Student: The target is a Rib/alpha-like domain-containing protein from Staphylococcus, possibly a single domain of it, and the binder is a 70-residue minibinder.

Target sequence: ETQLPDGTVEGRVDVGVTVTYPDGTTDHITVPVVTQNQPDNEKYEPTTTGITKVYGTPTTAAEVTGSVRIPHFPVDGKQPVVTVNDPRQLPNGKKEGQINVPVTVTYPDGTKDHMTVPVITGKQADNEKYDPITLGVVKNYGDPTTAADVTDSIQIPTYPVGGQQPVATVDDETQ

Starting design: RRRVEDPKQYVGMRVLLDGELYEVLKAANADNPDADNMVAVLLRHVRTGEEFTIQLPAERLDEAQREAQR

Folding the sequences together gives this model.
């Protein structure tokens, strides 16, 4: 027969077969060859844009599932279900860095894709991480206070040594 | 779970997602055990023509439309 299906076109092809016997006589039959539908999880490949969050902002399941894109999936029929595998592990925003959130795409034919969505939490602001302290300035009667007396009294506990340091300035030196 | 009464209301709208402008070509309800009012939308990037389907709560689609109007 001139064409055997290569498996890339779903559906039925009837293939003709000739049986030739030793005495030279023949029989002719057809064989239906059915190529089954490609599973959805092989047909579609989900992607994600990932998620970037400001420190302190929690991430919802809907934000995670909404970052999942399914190129070429038709809207005209039953839609896949996109779920976060364990919602209890969604980032609460209190840890800088990346957490990969597992997600499952369940297609209408029951097949699944498993993927992760990276959620990146930004750095905590310095004024939230550090607190300046002072014991104040004590002067003898008649001894004027300089701006340096005031700013030298300020300490910022745990601020790293060796890098760029914070700067303290007096708001109004006439006071 | 609640569904949007008329998801086709979104067809033809422009939405801003991740700083990029898309046109909604088709829309349908997308049932989800974790969320009400989920809508599946086929989006086309206005500049590049890239197409894909995503699912968003209707509230997020409404916000994205407002953001697209600047």
């Amino acid at each position: 027969e001139t064409q055997l299906p290569d498996g890339t076109v779903e559906g039925r092809v009837d293939v003709g077969v000739t049986v030739t016997y030793p005495d030279g006589t023949t029989d002719h039959i057809t064989v239906p060859v059915v190529t089954q539908n490609q599973p959805d999880n092989e047909k579609y490949e989900p992607t994600t844009t990932g998620i970037t969050k400001v420190y302190g902002t929690p991430t919802t399941a809907a934000e995670v599932t909404g970052s999942v894109r399914i190129p070429h999936f038709p809207v005209d029929g039953k839609q896949p279900v996109v779920t976060v595998n364990d919602p209890r592990q969604l980032p609460n925003g209190k840890k800088e860095g990346q957490i990969n959130v597992p997600v499952t795409v369940t297609y209408p034919d029951g097949t699944k894709d498993h993927m992760t969505v990276p959620v990146i939490t930004g750095k905590q602001a310095d004024n939230e991480k550090y607190d300046p302290i002072t014991l104040g300035v004590v002067k003898n009667y008649g001894d004027p206070t300089t701006a340096a007396d005031v700013t030298d009294s300020i300490q910022i506990p745990t601020y790293p040594v060796g890098g760029q340091q914070p700067v303290a300035t007096v708001d109004d030196e006439t006071q | 779970r609640r569904r949007v009464e008329d998801p086709k209301q979104y067809v033809g709208m422009r939405v801003l997602l991740d700083g990029e402008l898309y046109e909604v070509l088709k829309a349908a309800n997308a049932d989800n055990p974790d969320a009400d009012n989920m809508v599946a939308v086929l989006l086309r990037h206005v500049r590049t023509g890239e197409e894909f389907t995503i699912q968003l709560p209707a509230e997020r689609l409404d916000e994205a439309q407002r953001e697209a109007q600047r």

How does this design sit on the target?

Tutor: The structures and outcomes here are all computational predictions, not experimental measurements. The binder's fourth strand runs along the target, with Thr53 hydrogen-bonded to the backbone of target Ile70 and Phe73, and Gln55 to that of Pro80. Binder Phe52 and Ile54 lie against target Arg69, which also hydrogen-bonds to binder Tyr22. Leu56 and Pro57 rest on the target's helical Gly66 and Ala62.

From the second strand, Lys26 meets target Val75 and forms a salt bridge with Asp76. Binder Ala30 and Ala40 flank target Gln79, while Asn32 and Pro33, in a loop, reach target Val82 and Thr83.

Student: What happens with serine in place of Asp18 and valine in place of Pro33?

Tutor: The modelled interface deteriorates sharply, with no reliable placement of the binder. Asp18 lies at the fringe of target Thr49 and Arg69, and Pro33 rests on Thr83. Losing a negative charge near arginine could matter, as could freeing a loop that proline stiffens.

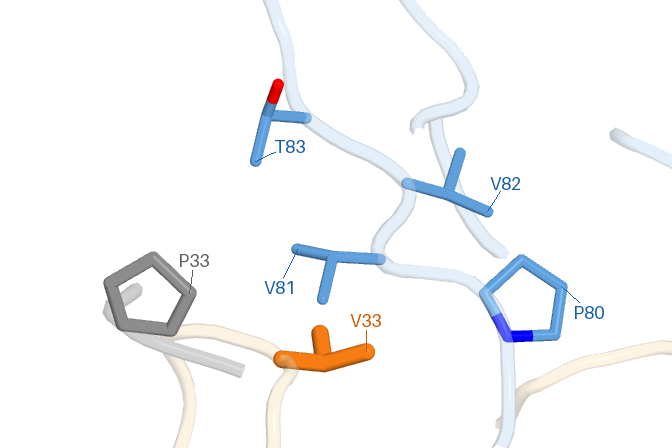
Valine in place of Pro33, overlaid on the earlier pose near target Val82 and Thr83, with the old side chain gray, the new one orange and target residues blue. Throughout, dashed lines are the polar contacts of just the one model drawn; some don't hold up in repeat predictions, and the text doesn't count them.

Student: And isoleucine in place of Val41, with methionine in place of Phe52?

Tutor: This design is strongly disfavored by the calculation, and its pose is uncertain. Val41, on the third strand, only grazes target Val75, whereas Phe52 sets a flat ring against Arg69. Flexible methionine may be a poor substitute, though the larger isoleucine could also contribute.

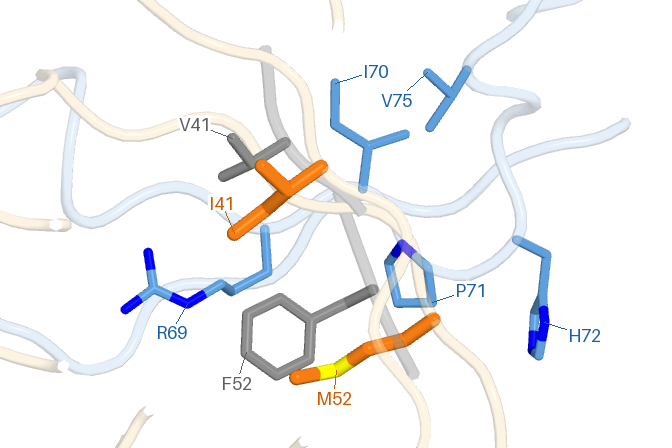
Methionine in place of Phe52 and isoleucine in place of Val41, with target Arg69 to His72 and Val75.

Student: What about leucine in place of Lys26 and valine in place of Ala30?

Tutor: The pair is predicted to be very damaging. No convincing complex emerges, but leucine cannot reproduce lysine's salt bridge to target Asp76, and branched valine may crowd Gln79 where alanine fits.

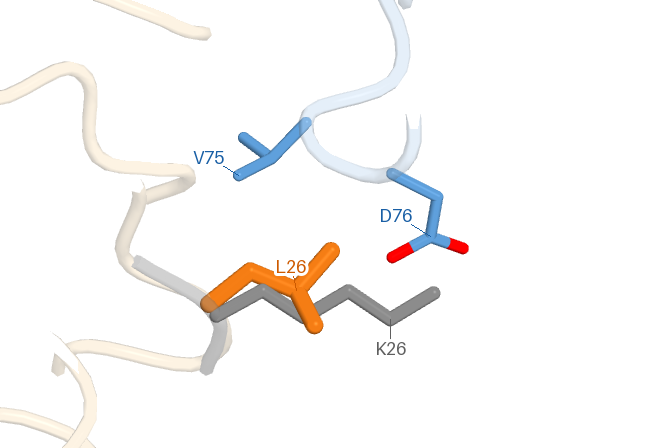
Leucine in place of Lys26, overlaid on the earlier pose beside target Val75 and Asp76.

Student: Suppose we have tyrosine in place of Asp18 and leucine in place of Pro33?

Tutor: That is expected to be a weaker binder than the start, and where it sits is unclear. As with serine and valine at these loop positions, the charge near target Arg69 and the proline against Thr83 disappear together, so their roles cannot be separated.

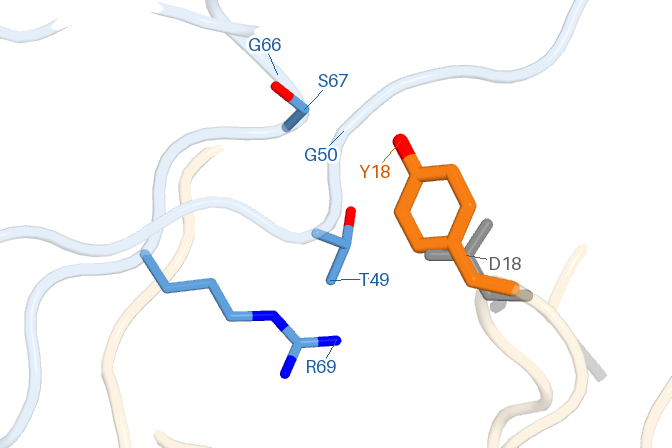
Tyrosine in place of Asp18, near target Thr49, Gly66 and Arg69.

Student: How does tryptophan in place of Tyr22 fare, alongside isoleucine in place of Leu56?

Tutor: The modelled interface deteriorates. Tyrosine's hydrogen bond to target Arg69 gives way to a glancing touch from tryptophan, which has no hydroxyl. Isoleucine, branching closer to the backbone, does not maintain leucine's contact with target Gly66.

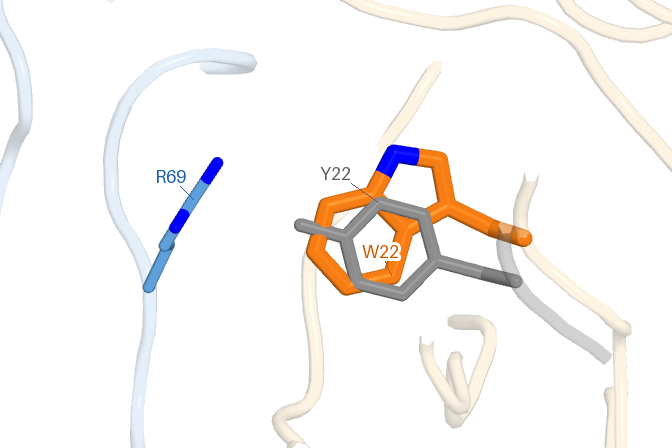
Tryptophan in place of Tyr22, beside target Arg69.

Student: What about glutamine in place of Leu42 and threonine in place of Pro57?

Tutor: These are predicted to be advantageous, and this design becomes the current lead, carrying both forward. Glutamine only brushes target Val75, as leucine does, and threonine makes less contact with Ala62 than proline. However, binder Thr53 now settles against Val75. Perhaps the fourth strand seats better, but the local contacts do not explain the gain.

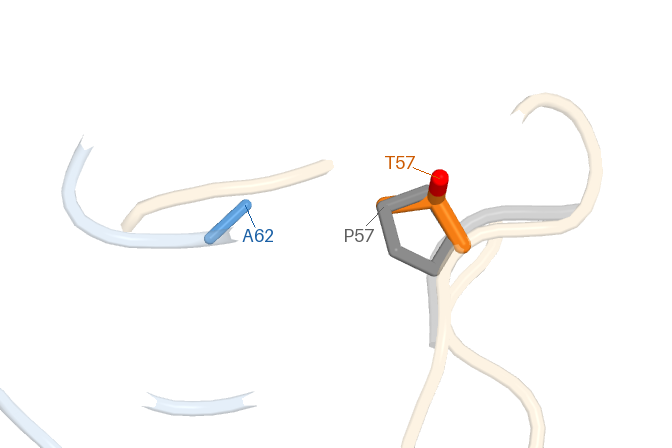
Threonine in place of Pro57, beside target Ala62.

Student: On that lead, what about methionine in place of Asp31 and tyrosine in place of Phe52?

Tutor: The calculation disfavors them heavily. Tyrosine stays against target Arg69 and adds a hydrogen bond to it. Methionine, like aspartate, only skims target Pro80 and Val81, now also grazing Val82. Meanwhile binder Asn32 trades its bond to the Val82 backbone for one to Thr65, suggesting a disturbed loop.

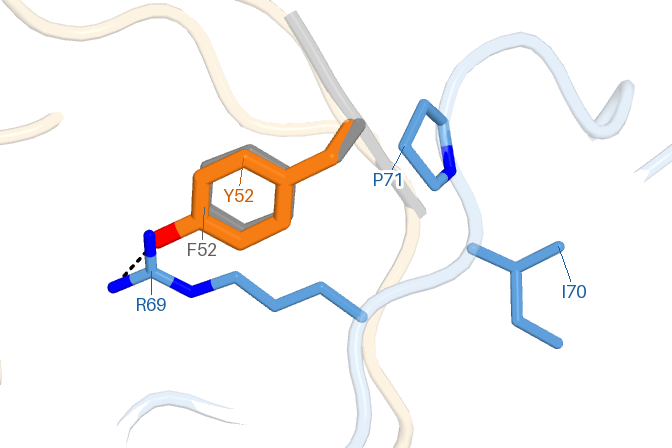
Tyrosine in place of Phe52, with target Arg69, Ile70 and Pro71.

Student: And aspartate in place of Ile54, with leucine in place of Gln55?

Tutor: This is expected to be a much weaker binder, with no trustworthy pose. In the current lead, Ile54 lies against target Gly66 and Arg69, where aspartate may be costly to bury. Leucine's side chain cannot supply glutamine's hydrogen bond to the target's Pro80 backbone.

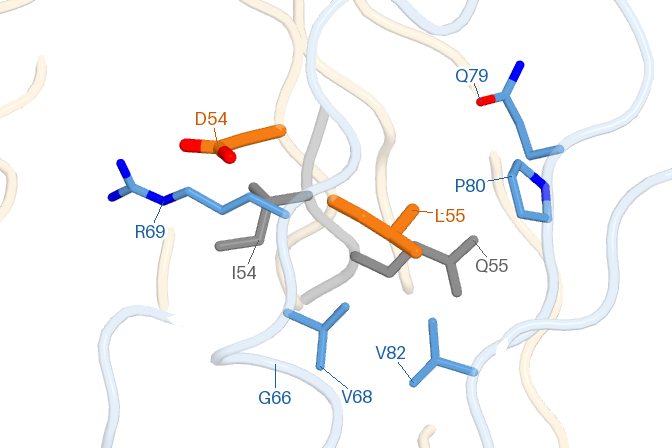
Leucine in place of Gln55 and aspartate in place of Ile54, with target Gly66, Arg69 and Pro80.

Student: What comes of arginine in place of Ala40 and valine in place of Ile54?

Tutor: A large deterioration of the modelled interface, and the binder's position is unresolved. Arginine may be too long for alanine's spot against target Gln79. Valine is hydrophobic but shorter than isoleucine, so it may underfill the space by Gly66 and Arg69.

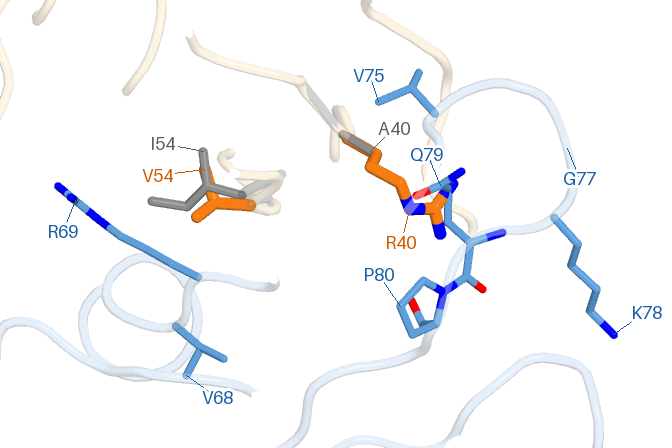
Valine in place of Ile54 and arginine in place of Ala40, overlaid on the earlier pose near target Arg69 and Gln79.

Student: How about methionine in place of Ala27 and tryptophan in place of Phe52?

Tutor: Together they are predicted to be severely damaging, leaving no dependable model of the complex. Ala27, on the second strand, scarcely reaches target Val75, and Phe52 meets Arg69. Both replacements add bulk, which may not fit.

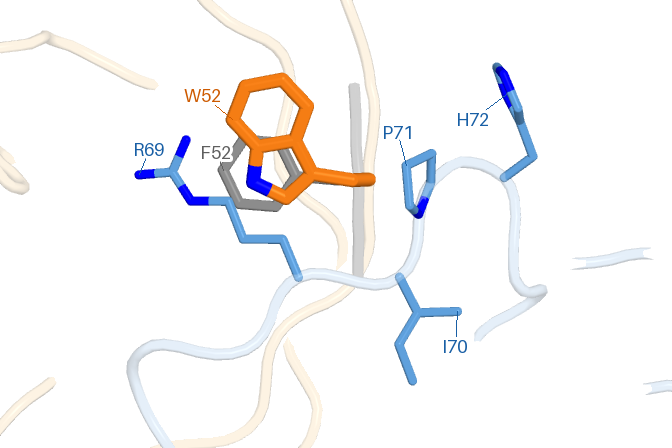
Tryptophan in place of Phe52, with target Arg69 to His72.

Student: What about asparagine in place of Asp31 and arginine in place of Gln42?

Tutor: That design is strongly disfavored by the calculation. Arginine goes beyond glutamine's light touch on target Val75, lying against His72 and hydrogen-bonding to the Phe73 backbone, and binder Phe52 gains contact with Pro71. But binder Thr53 loses Val75, and asparagine grazes Val81 without reaching Pro80. The new contacts may come at the expense of the strand's fit.

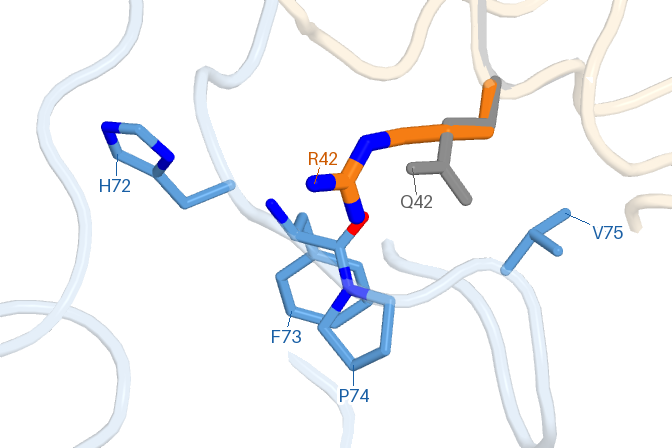
Arginine in place of Gln42, with target His72 to Val75.

Student: And leucine in place of Ala28, with isoleucine in place of Ala40?

Tutor: It is expected to be a weaker binder than the current lead. Leucine exchanges alanine's faint contact with target Val75 for Gln79, which position 40 still touches. Binder Asp34 gains target Thr83 and the Val84 backbone, and Gln42 gains Val75. Yet Thr53 loses Val75 and Gln55 loses its Pro80 bond, as though the added bulk shifts the fourth strand.

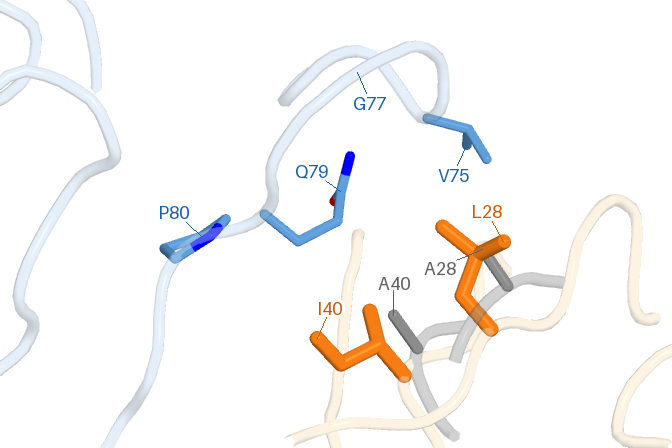
Isoleucine in place of Ala40 and leucine in place of Ala28, with target Val75, Gln79 and Pro80.

Student: What happens with valine in place of Ala28 and tyrosine in place of Phe52?

Tutor: The modelled interface deteriorates greatly. Valine fits against target Val75 and Gln79 more fully than alanine, binder Gln42 also meets Val75, and tyrosine again adds a hydrogen bond to Arg69. These gains do not account for the result. Tyrosine is common to two heavily disfavored designs, which casts suspicion on it without isolating it.

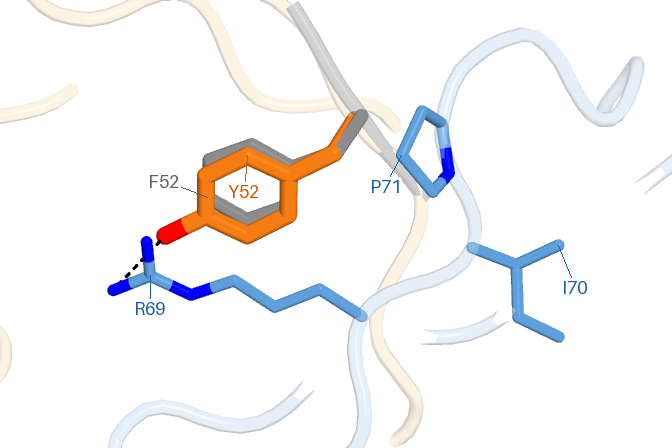
Tyrosine in place of Phe52, beside target Arg69 to Pro71.

Student: How do leucine in place of Tyr22 and serine in place of Pro33 fare?

Tutor: They are predicted to be highly damaging, and the binding arrangement is uncertain. Leucine lacks the hydroxyl that bonds to target Arg69, and serine lacks the rigid ring that rests on Thr83. Either loss could be responsible.

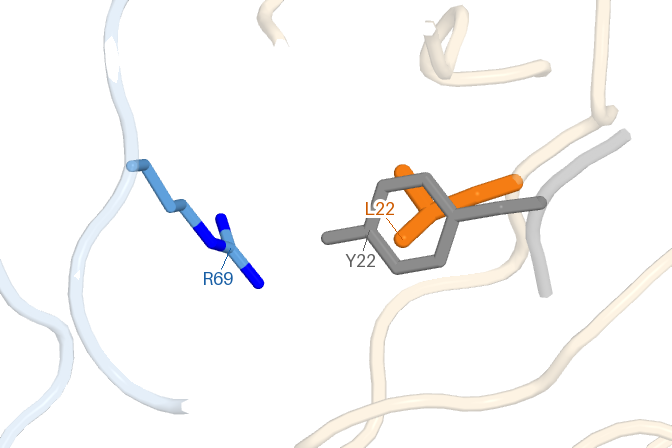
Leucine in place of Tyr22, beside target Arg69.

Student: What about aspartate in place of Glu51 and asparagine in place of Ile54?

Tutor: The calculation disfavors this design. At position 51, either acid only skirts target Pro71 and His72. Asparagine swaps isoleucine's packing against Gly66 and Arg69 for hydrogen bonds to the Gly66 and Val68 backbone. Taken with the aspartate and valine designs, this suggests position 54 needs a side chain both hydrophobic and large enough.

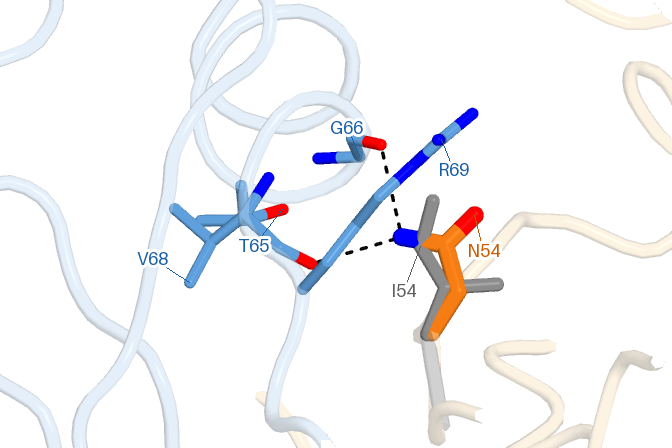
Asparagine in place of Ile54, with target Gly66, Val68 and Arg69.

Student: And alanine in place of Val41, with methionine in place of Arg60?

Tutor: The modelled interface improves, making this the current lead. Alanine, like valine, hardly touches target Val75. Arg60, in the binder's helix, has no lasting target contact, whereas methionine lies against Ala62 and Glu63. Its nonpolar chain plausibly suits that helical surface, though the smaller residue at 41 may help too.

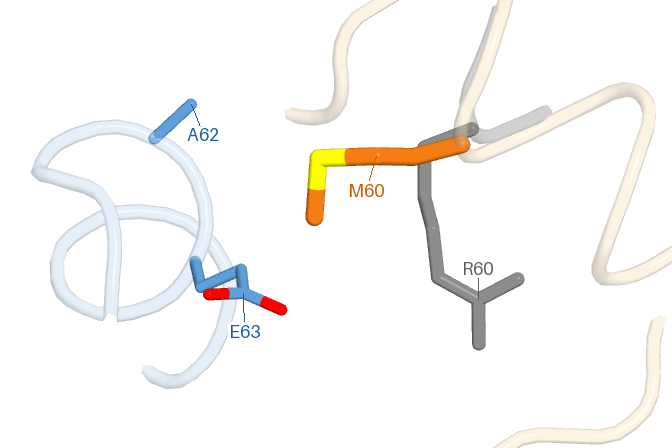
Methionine in place of Arg60, against target Ala62 and Glu63.

Student: Which design is best overall?

Tutor: That one, carrying Ala41, Gln42, Thr57 and Met60. It is expected to be a much stronger binder than the start, and its interface is predicted with confidence.

Final design: RRRVEDPKQYVGMRVLLDGELYEVLKAANADNPDADNMVAAQLRHVRTGEEFTIQLTAEMLDEAQREAQR

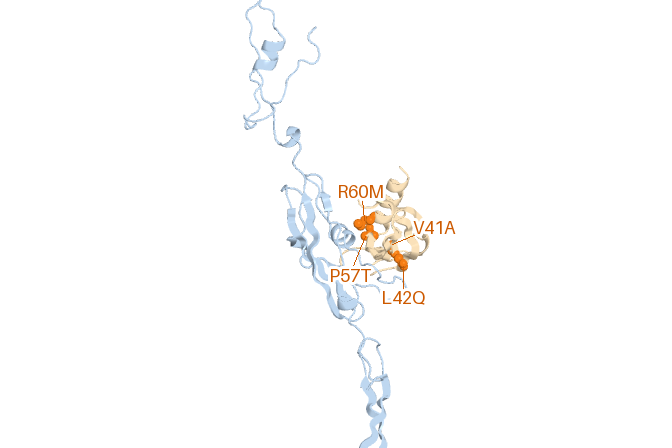
The whole final complex, with the target pale blue, the binder pale orange and the side chains that differ from the start as orange spheres.

Student: So what does this target want from a binder?

Tutor: The predictions favor an intact fourth strand: Thr53 bonded to the target backbone and nestled against Phe73 and Val75, Gln55 bonded to Pro80, and hydrophobic Ile54 and Leu56 over Gly66. Around target Arg69, they favor the plain ring of Phe52, the hydroxyl of Tyr22 and the charge of Asp18, which in the final model forms a salt bridge there and hydrogen-bonds to Thr49.

Further out, they favor positive Lys26 by target Asp76, polar Asn32 and rigid Pro33 by Val82 and Thr83, and nonpolar Met60 on Ala62 and Glu63. They lean against extra bulk at binder positions 28, 40 and 41, arginine at 42, polar or shorter residues at 54, and methionine, tyrosine or tryptophan at 52. Since replacements come in pairs, these preferences are inferences, and an added hydrogen bond alone is no assurance of a better predicted interface.